Client: The site on bacterial large ribosomal subunit protein bL12 mixes positively charged lysines and an arginine with greasy isoleucines and leucines. How does a nanobody accommodate both?

The target sequence: MSEEKKEKSKVKEKEKTAGKSKSIDEILSAIEKMTVLELSELVKAIKEKFEVSAEAISVAASVTGGGAVSSQGGAAEEEKTEFDVQLKSAGAKKIQVIKIVRSMTSLGLKEAKELVDKAPNMIKEKVSKEEAENIKKQLEEAGAEVEIK

The starting nanobody: DVQLVESGGGLVQPGGSLRLSCAYSGSESNFEMVDWYRQAPGKERELVAGIFRIYSTGADSTNYADSVKGRFTISRDSAKNTVYLQMNSLKPEDTAVYYCNANLVYTDDFDQYWGQGTQVTVSS

In silico complex, binder last:
């Protein structure tokens, strides 16, 4: 039983990855031809690669997680027409914070000092978004910690 | 020491105007916060208006009691060490003794000084 010693089939065609393609169109075409299963595998590989850079992903996830506004498209922001400003902490410059609080309220010195001393406390209620952000900016410049609700 | 001299009170008809002055002098004359208070007979002393320096702007800021907003204006002339309260559209309810309250601000504390008061009477 003597067969030809002709071996065939060595499928060692290409061991080397093609490297990075600069053609985004080729990548998009490949993705469009993928099945849903193959696309899911790609997404998993990307997630594993980005997990190596946890610090960047954590920051992005925090920002993305804070994007609850997108759940209703762009209209959610306009439905909220009144905002509240809470002083969370006066910081190191309490006297300056007291002055700023007085500038935006009808409080006397004693009442403003008590409000600041009792932080966290509400400073203004039912103001526009623009006014709330201006208040927050002024107080944060004095070193206070402020939250718009 | 510190002296506060209030002036400009008097009798005026409803709808009239008065201008109160609070002049301060003494060894310390750079007051960061100066307020006007008033006390009607049988009532507690209440804030009318305040003027105070906020460092971030380098200018004076003000606040007012809701009952006087749009009618009263507080201002300061730093060259004269004087704070003014311009009172327009006066009402009988504005009748009170008006007090100047000046505050020296330190790093972690402040000292308050009070004038003797000036009578304002709004009567037909």
């Amino acid at each position: 039983m003597s067969e030809e010693k002709k071996e065939k089939s060595k499928v060692k065609e290409k061991e080397k990855t093609a490297g990075k393609s600069k053609s985004i169109d080729e990548i998009l075409s490949a993705i469009e031809k993928m099945t849903v299963l193959e696309l899911s595998e790609l997404v998993k590989a990307i997630k594993e690669k980005f997990e190596v850079s946890a610090e960047a992903i954590s920051v992005a996830a925090s920002v993305t997680g804070g994007g609850a506004v997108s759940s209703q498209g762009g209209a959610a922001e306009e439905e909220k027409t009144e905002f509240d400003v809470q002083l969370k902490s006066a910081g190191a410059k309490k006297i300056q914070v007291i002055k700023i609080v007085r500038s935006m309220t009808s409080l006397g010195l004693k009442e403003a000092k008590e409000l600041v001393d009792k932080a966290p406390n509400m400073i203004k209620e039912k103001v526009s978004k623009e006014e709330a952000e201006n208040i927050k900016k002024q107080l944060e410049e004095a070193g206070a910690e402020v939250e718009i609700k | 020491d510190v002296q506060l001299v209030e002036s400009g009170g008097g009798l005026v008809q409803p709808g009239g105007s008065l201008r109160l002055s609070c002049a301060y002098s003494g060894s310390e004359s750079n007051f960061e916060m100066v307020d006007w208070y008033r006390q009607a007979p049988g009532k507690e002393r209440e804030l009318v208006a305040g003027i105070f320096r906020i460092y971030s702007t380098g200018a004076d800021s003000t606040n007012y009691a809701d009952s006087v907003k749009g009618r009263f204006t507080i201002s300061r002339d730093s060259a004269k060490n004087t704070v003014y309260l311009q009172m327009n559209s006066l009402k009988p309810e504005d009748t009170a003794v008006y007090y100047c309250n000046a505050n020296l601000v330190y790093t972690d504390d402040f000292d308050q000084y009070w004038g003797q008061g000036t009578q304002v009477t709004v009567s037909s």

Consultant: Every verdict on binding here is a prediction from a modelled interface, with neither structures nor outcomes measured. Numbering runs sequentially along each chain, not by an antibody scheme, and residues are the binder's unless I call them the target's.

Initially, CDR1 residues E32 and D35 form salt bridges with target K99 and R102, respectively. CDR2 lies against the same helix, and CDR3 reaches target I95, L109 and K113. Framework residues hydrogen-bond to the loop around target S106.

Client: Is this binder improved by D35→Y + F52→Y + F110→D?

Consultant: It appears not; predicted binding worsens sharply. D35 loses the charge that pairs with target R102, F52 gains a hydroxyl beside the helix, and an acid replaces the CDR3 ring touching target I95, L109 and K113. No reliable pose emerges, and the blame cannot be divided.

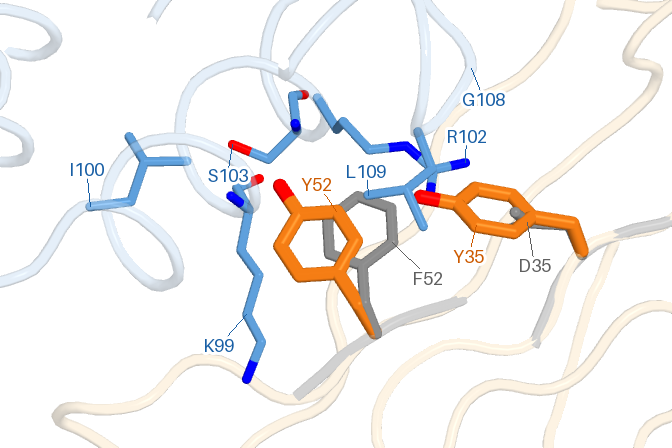
F52→Y and D35→Y overlaid on the earlier pose near target K99, R102 and S103, with old side chains gray, new ones orange and target residues blue. Throughout, dashed lines are the polar contacts of just the one model drawn; only those that persist from model to model count as bonds in the text.

Client: Describe the binding consequence of G50→D + T107→I.

Consultant: Decline, predicted to be steep. G50 in CDR2 only grazes target R102, as T107 in CDR3 does target I95. Aspartate may not fit where glycine sits, but there is no dependable pose to show it.

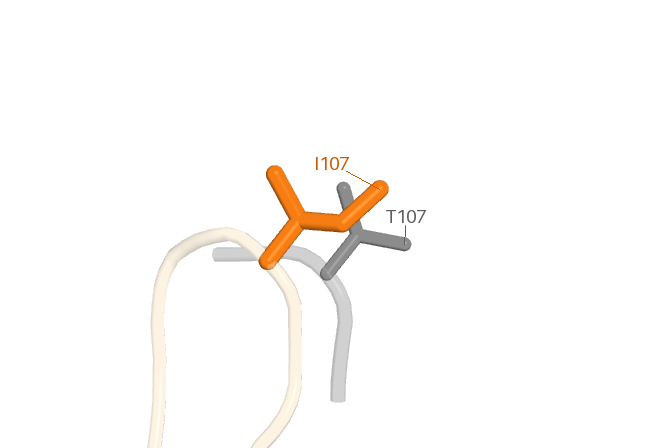
T107→I overlaid on the earlier pose, with no target residue close enough to draw.

Client: Does F52→E + I54→E reduce affinity for the target?

Consultant: Yes, predicted affinity falls greatly, leaving the pose uncertain. In the reference, our best design so far, F52 rests against target K99, R102 and S103, and I54 against target K99 and I100. Those basic residues have long hydrocarbon stems, which probably suit nonpolar partners better than acids.

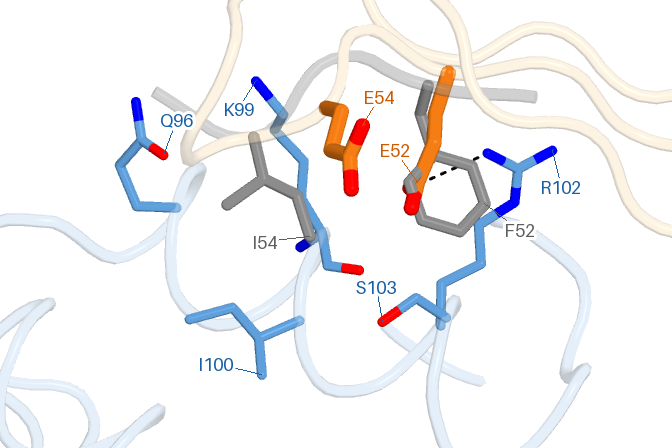
F52→E and I54→E beside target Q96, K99, I100, R102 and S103.

Client: Is the binder improved by E32→R + F52→R + R53→P?

Consultant: It appears not; modelled binding is far weaker, with no convincing pose. The new arginines may be repelled by the basic helix, and proline could distort the CDR2 backbone where R53 hydrogen-bonds to target K99.

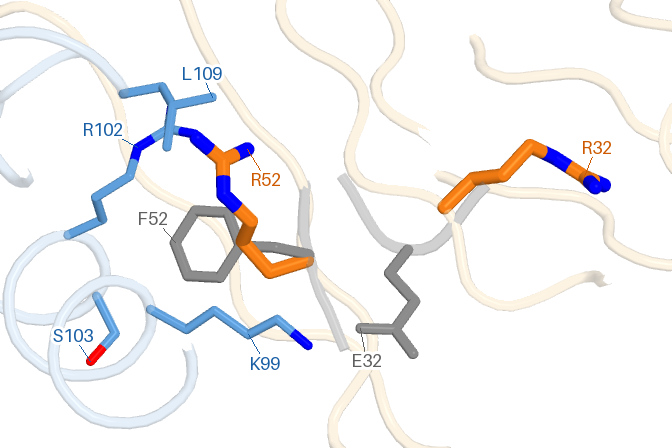
F52→R and E32→R overlaid on the earlier pose near target K99, R102, S103 and L109.

Client: What is the effect of T107→E?

Consultant: None, essentially, in the prediction. Threonine only brushes target I95, and glutamate finds no lasting partner.

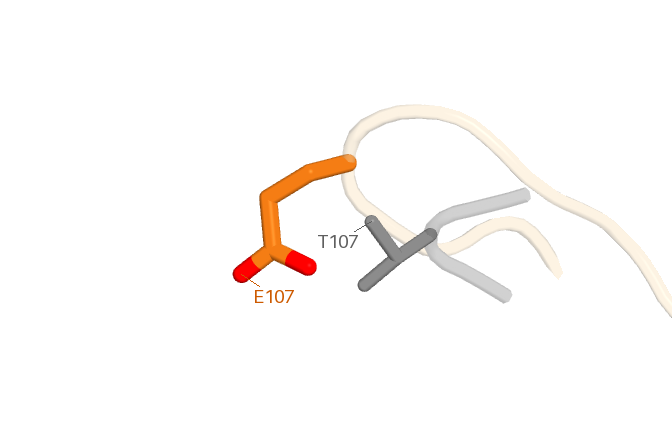
T107→E, with no target residue near enough to show.

Client: Does F52→L reduce affinity?

Consultant: Yes, computed affinity drops heavily, and the pose becomes unreliable. Leucine is still hydrophobic, so greasiness alone seems insufficient. The flat ring probably fits across target K99, R102 and S103 in a way a branched chain cannot.

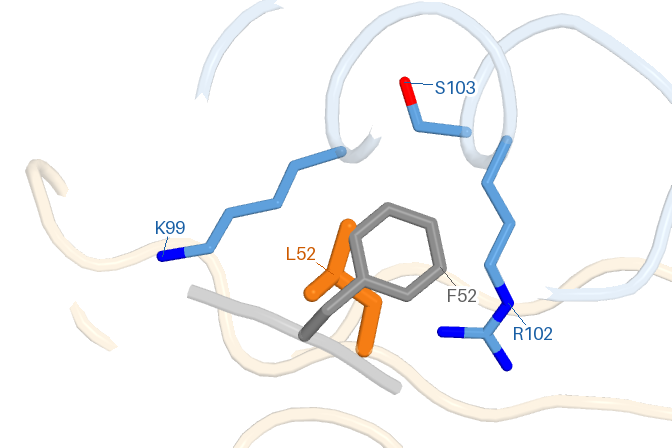
F52→L beside target K99, R102 and S103.

Client: Is the binder improved by S29→T + T57→R?

Consultant: It appears so; predicted binding strengthens, and this candidate becomes the reference. T57 in CDR2 has no stable contact, whereas the longer arginine hydrogen-bonds to target S103 and Q138. Position 29 in CDR1 has no steady partner either way, so arginine is the likelier contributor, though it is not tested alone.

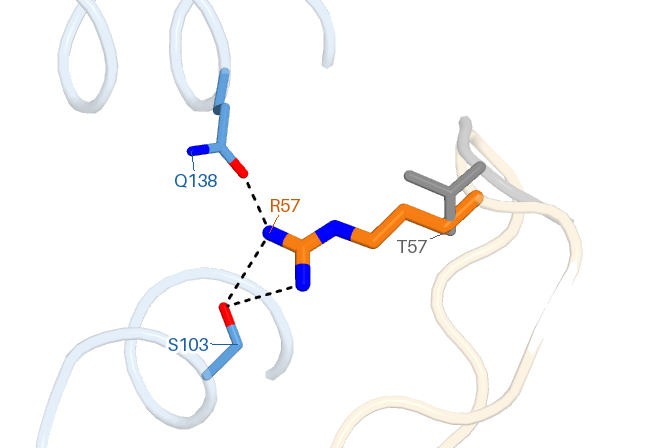
T57→R with target S103 and Q138.

Client: How would you sum up D35→W + R57→N + Q112→L?

Consultant: A large predicted decline, with no trustworthy pose. The candidate gives up both the acid facing target R102 and the arginine reaching target S103 and Q138. Either could matter more than Q112 in CDR3, which merely skims target L109.

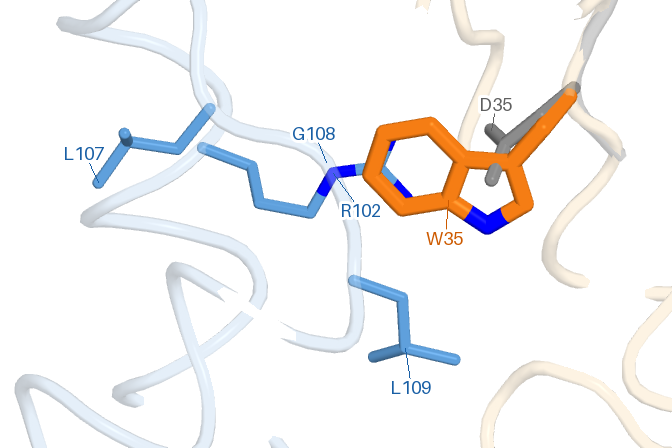
D35→W overlaid on the earlier pose near target R102, L107, G108 and L109.

Client: Does T107→H reduce affinity?

Consultant: No, predicted affinity seems steady. Histidine, like threonine, makes only glancing contact with target I95, and the reference keeps T107.

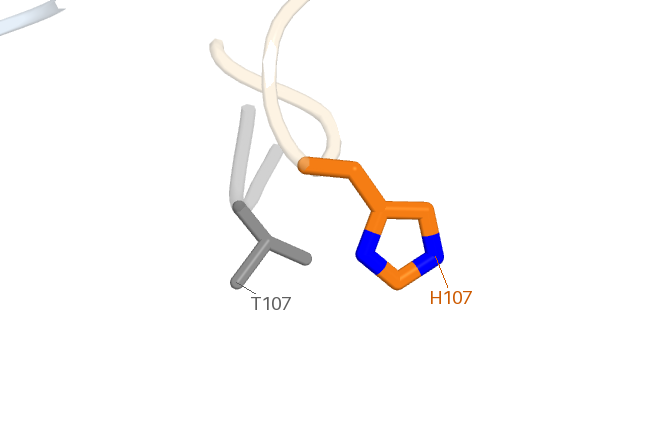
T107→H, with no target residue within drawing range.

Client: Is the binder improved by M33→F?

Consultant: It appears so; modelled binding improves, making this the reference. Methionine at this CDR1 position touches target K99 and L109. Phenylalanine keeps both and adds target I95, I98 and R102, suggesting that it fills the nonpolar patch among the charges more completely. E32 also settles against target K99, and framework N63 gains a hydrogen bond to target R102.

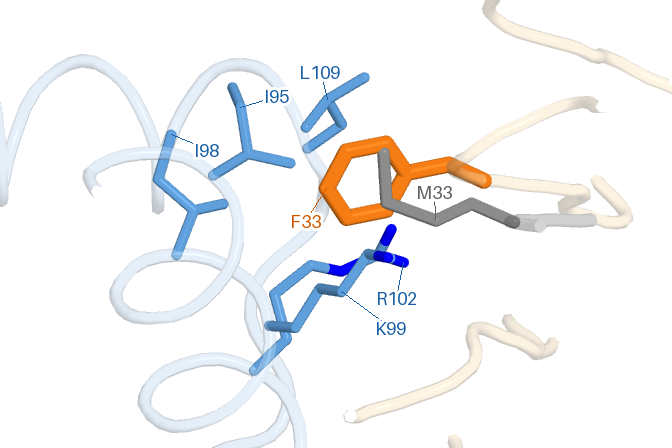
M33→F among target I95, I98, K99, R102 and L109.

Client: Give me a verdict on D35→Y alone.

Consultant: Decline, and a severe one in the prediction. Tyrosine cannot form the salt bridge to target R102, and no credible pose remains. The lost charge, the added bulk or both may be responsible.

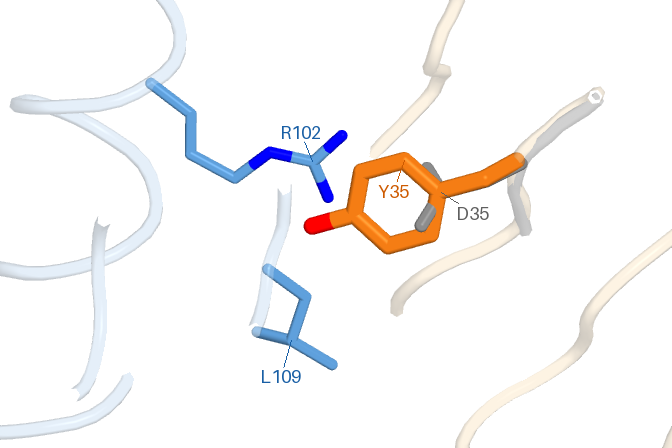
D35→Y overlaid on the earlier pose near target R102 and L109.

Client: Does F33→N + R57→N + N103→D reduce affinity?

Consultant: Yes, expected affinity decreases greatly. N33 hydrogen-bonds to target R102 and touches target L109, but lacks the ring's broad coverage. N57 loses the bonds to target S103 and Q138, while position 103 in CDR3 stays against target L109. New contacts elsewhere, including a hydrogen bond from Y37 to target E111, apparently cannot compensate.

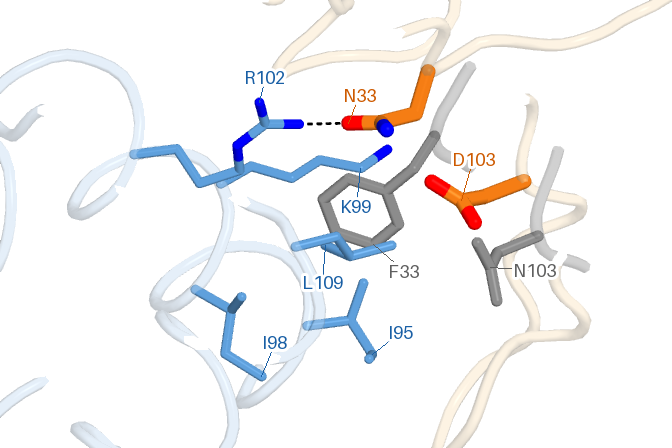
F33→N and N103→D with target I95, I98, K99, R102 and L109.

Client: Is the binder improved by I54→F?

Consultant: It appears not; predicted binding worsens. The ring still meets target K99 and I100, but Y55 loses its packing and backbone hydrogen bond with target Q96, and F33 loses target I95. The extra bulk may displace its neighbours.

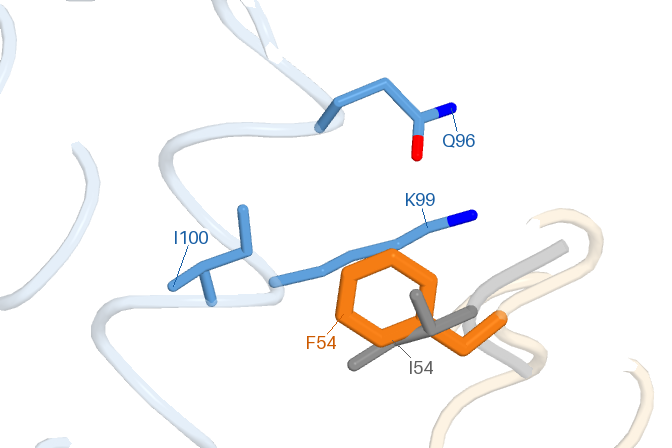
I54→F near target Q96, K99 and I100, with the old binder overlaid on the new pose.

Client: Describe E32→D + Y55→E + Q112→S.

Consultant: Improvement, by prediction, so this candidate becomes the reference. D32 keeps the salt bridge to target K99, E55 in CDR2 keeps the contacts with target Q96, and position 112 still lacks a steady partner.

The changes lie elsewhere. V105 gains target L109, and T107 and D108 make backbone hydrogen bonds to target K94 and K113, respectively, although F33 and F110 lose target I95 and L47 loses target G108. A shift in seating or the added negative charge may help, but no single substitution can take the credit.

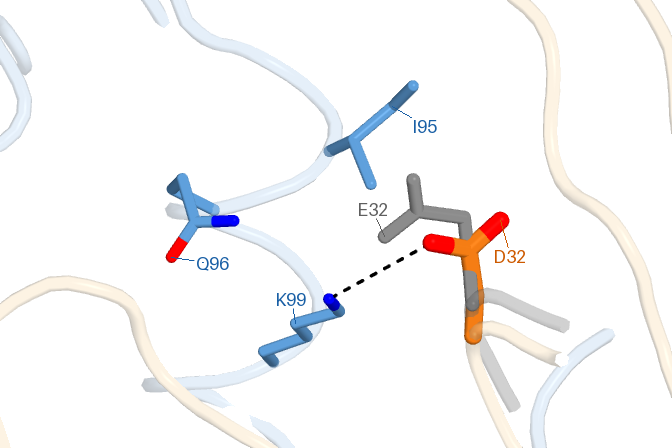
E32→D beside target I95, Q96 and K99.

Client: Does D35→W + I54→K reduce affinity?

Consultant: Yes, computed affinity plunges, without a dependable pose. Tryptophan removes the acid paired with target R102, while lysine puts a positive charge where isoleucine meets target K99 and I100. Both are plausible liabilities.

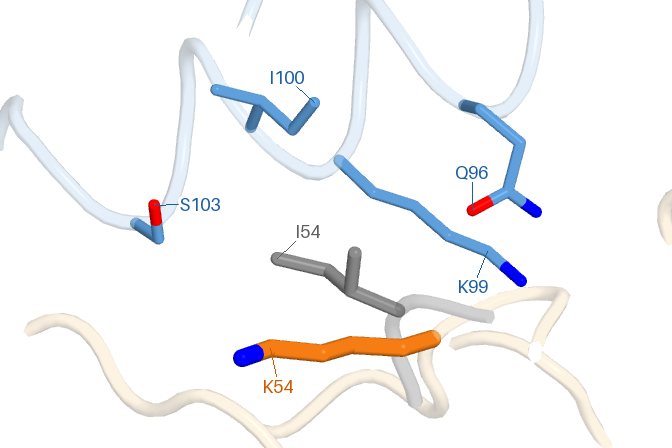
I54→K overlaid on the earlier pose near target Q96, K99, I100 and S103.

Client: Is the binder improved by R53→S + D109→G?

Consultant: It appears not; predicted binding hardly changes, and the reference stands. Position 53 bonds to target K99 through its backbone, which serine also supplies. Position 109 in CDR3 still just grazes target K113, though D108 loses its bond to that lysine.

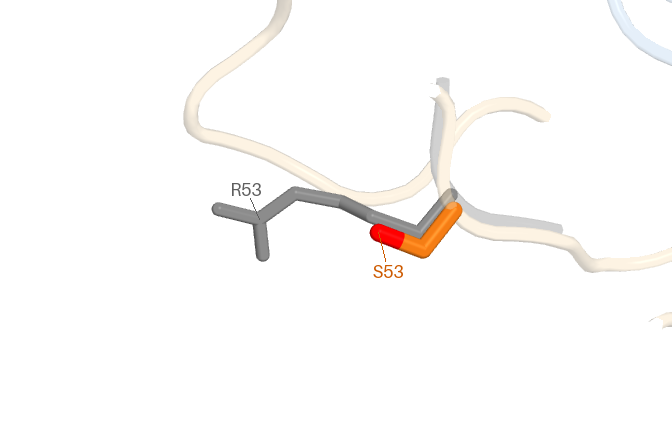
R53→S, with no target residue close enough to appear.

Client: What is the word for I54→E?

Consultant: Decline, according to the prediction. Glutamate stays against target K99 but loses target I100. D32 also loses its salt bridge, and E55 its hold on target Q96. An acid seems a poor replacement for nonpolar packing here, even beside a lysine.

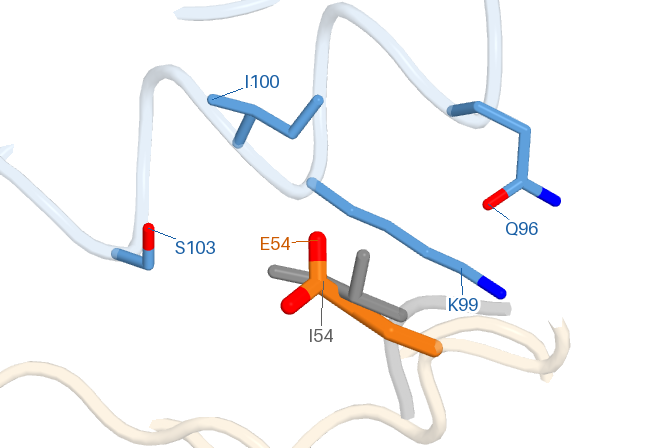
I54→E with target Q96, K99, I100 and S103.

Client: Does V105→L + T107→E reduce affinity?

Consultant: No, modelled affinity seems steady, and neither substitution is kept. Leucine in CDR3 retains target I95 and L109 and adds target I98, while E107 preserves the backbone bond to target K94. The contacts do not explain why the extra packing brings no gain.

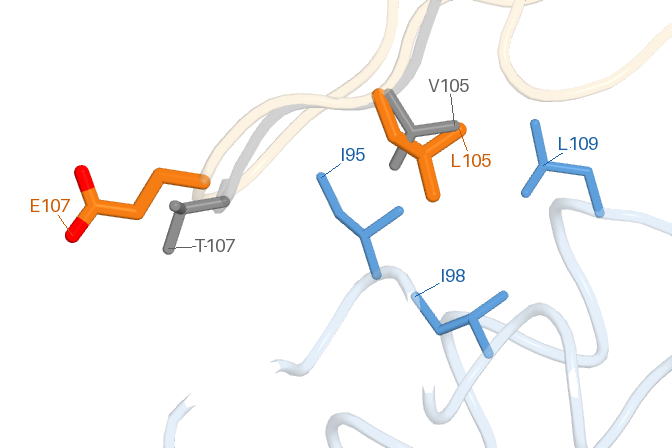
V105→L and T107→E with target I95, I98 and L109.

Client: Which design comes out best overall?

Consultant: The one carrying S29→T + E32→D + M33→F + Y55→E + T57→R + Q112→S. It is predicted to bind far better than the start, with a confidently modelled interface.

Its sequence: DVQLVESGGGLVQPGGSLRLSCAYSGSETNFDFVDWYRQAPGKERELVAGIFRIESRGADSTNYADSVKGRFTISRDSAKNTVYLQMNSLKPEDTAVYYCNANLVYTDDFDSYWGQGTQVTVSS

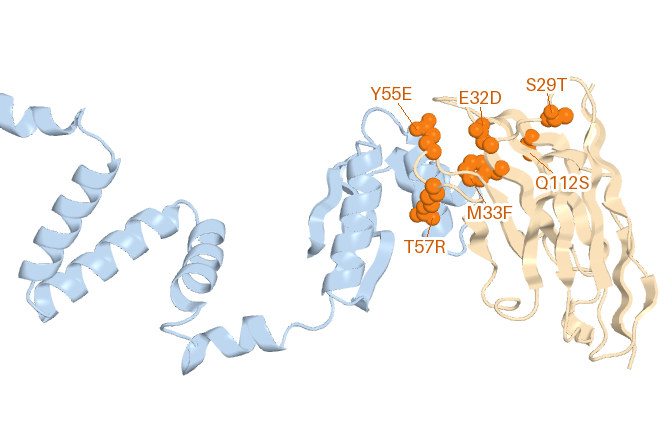
The whole final complex, with the target pale blue, the binder pale orange and side chains that differ from the start as orange spheres.

Client: So what does this target want from a binder?

Consultant: The predictions favor acids at the charged tips of its helix residues and fitted nonpolar groups along their stems. D32 and D35 pair with target K99 and R102, aromatic F33 and F52 cover the surrounding surface, and medium-sized, hydrophobic I54 meets target I100.

Around that core, they favor keeping the long R57, which reaches target Q138, and the framework hydrogen bonds from N63, Y64 and D66 to the target loop. In CDR3, nonpolar V105 and F110 cover target L109. Positions 53 and 107 bond through their backbones and tolerate some side-chain variation.

The predictions argue against bulky neutral residues at 35, losing the ring at 52, and an acid or a larger ring at 54. Less directly, the combined substitutions warn against a small polar residue at 33 and positive charges at 32, 52 or 54. Although the site is basic, acids appear useful only where they leave its nonpolar packing largely intact.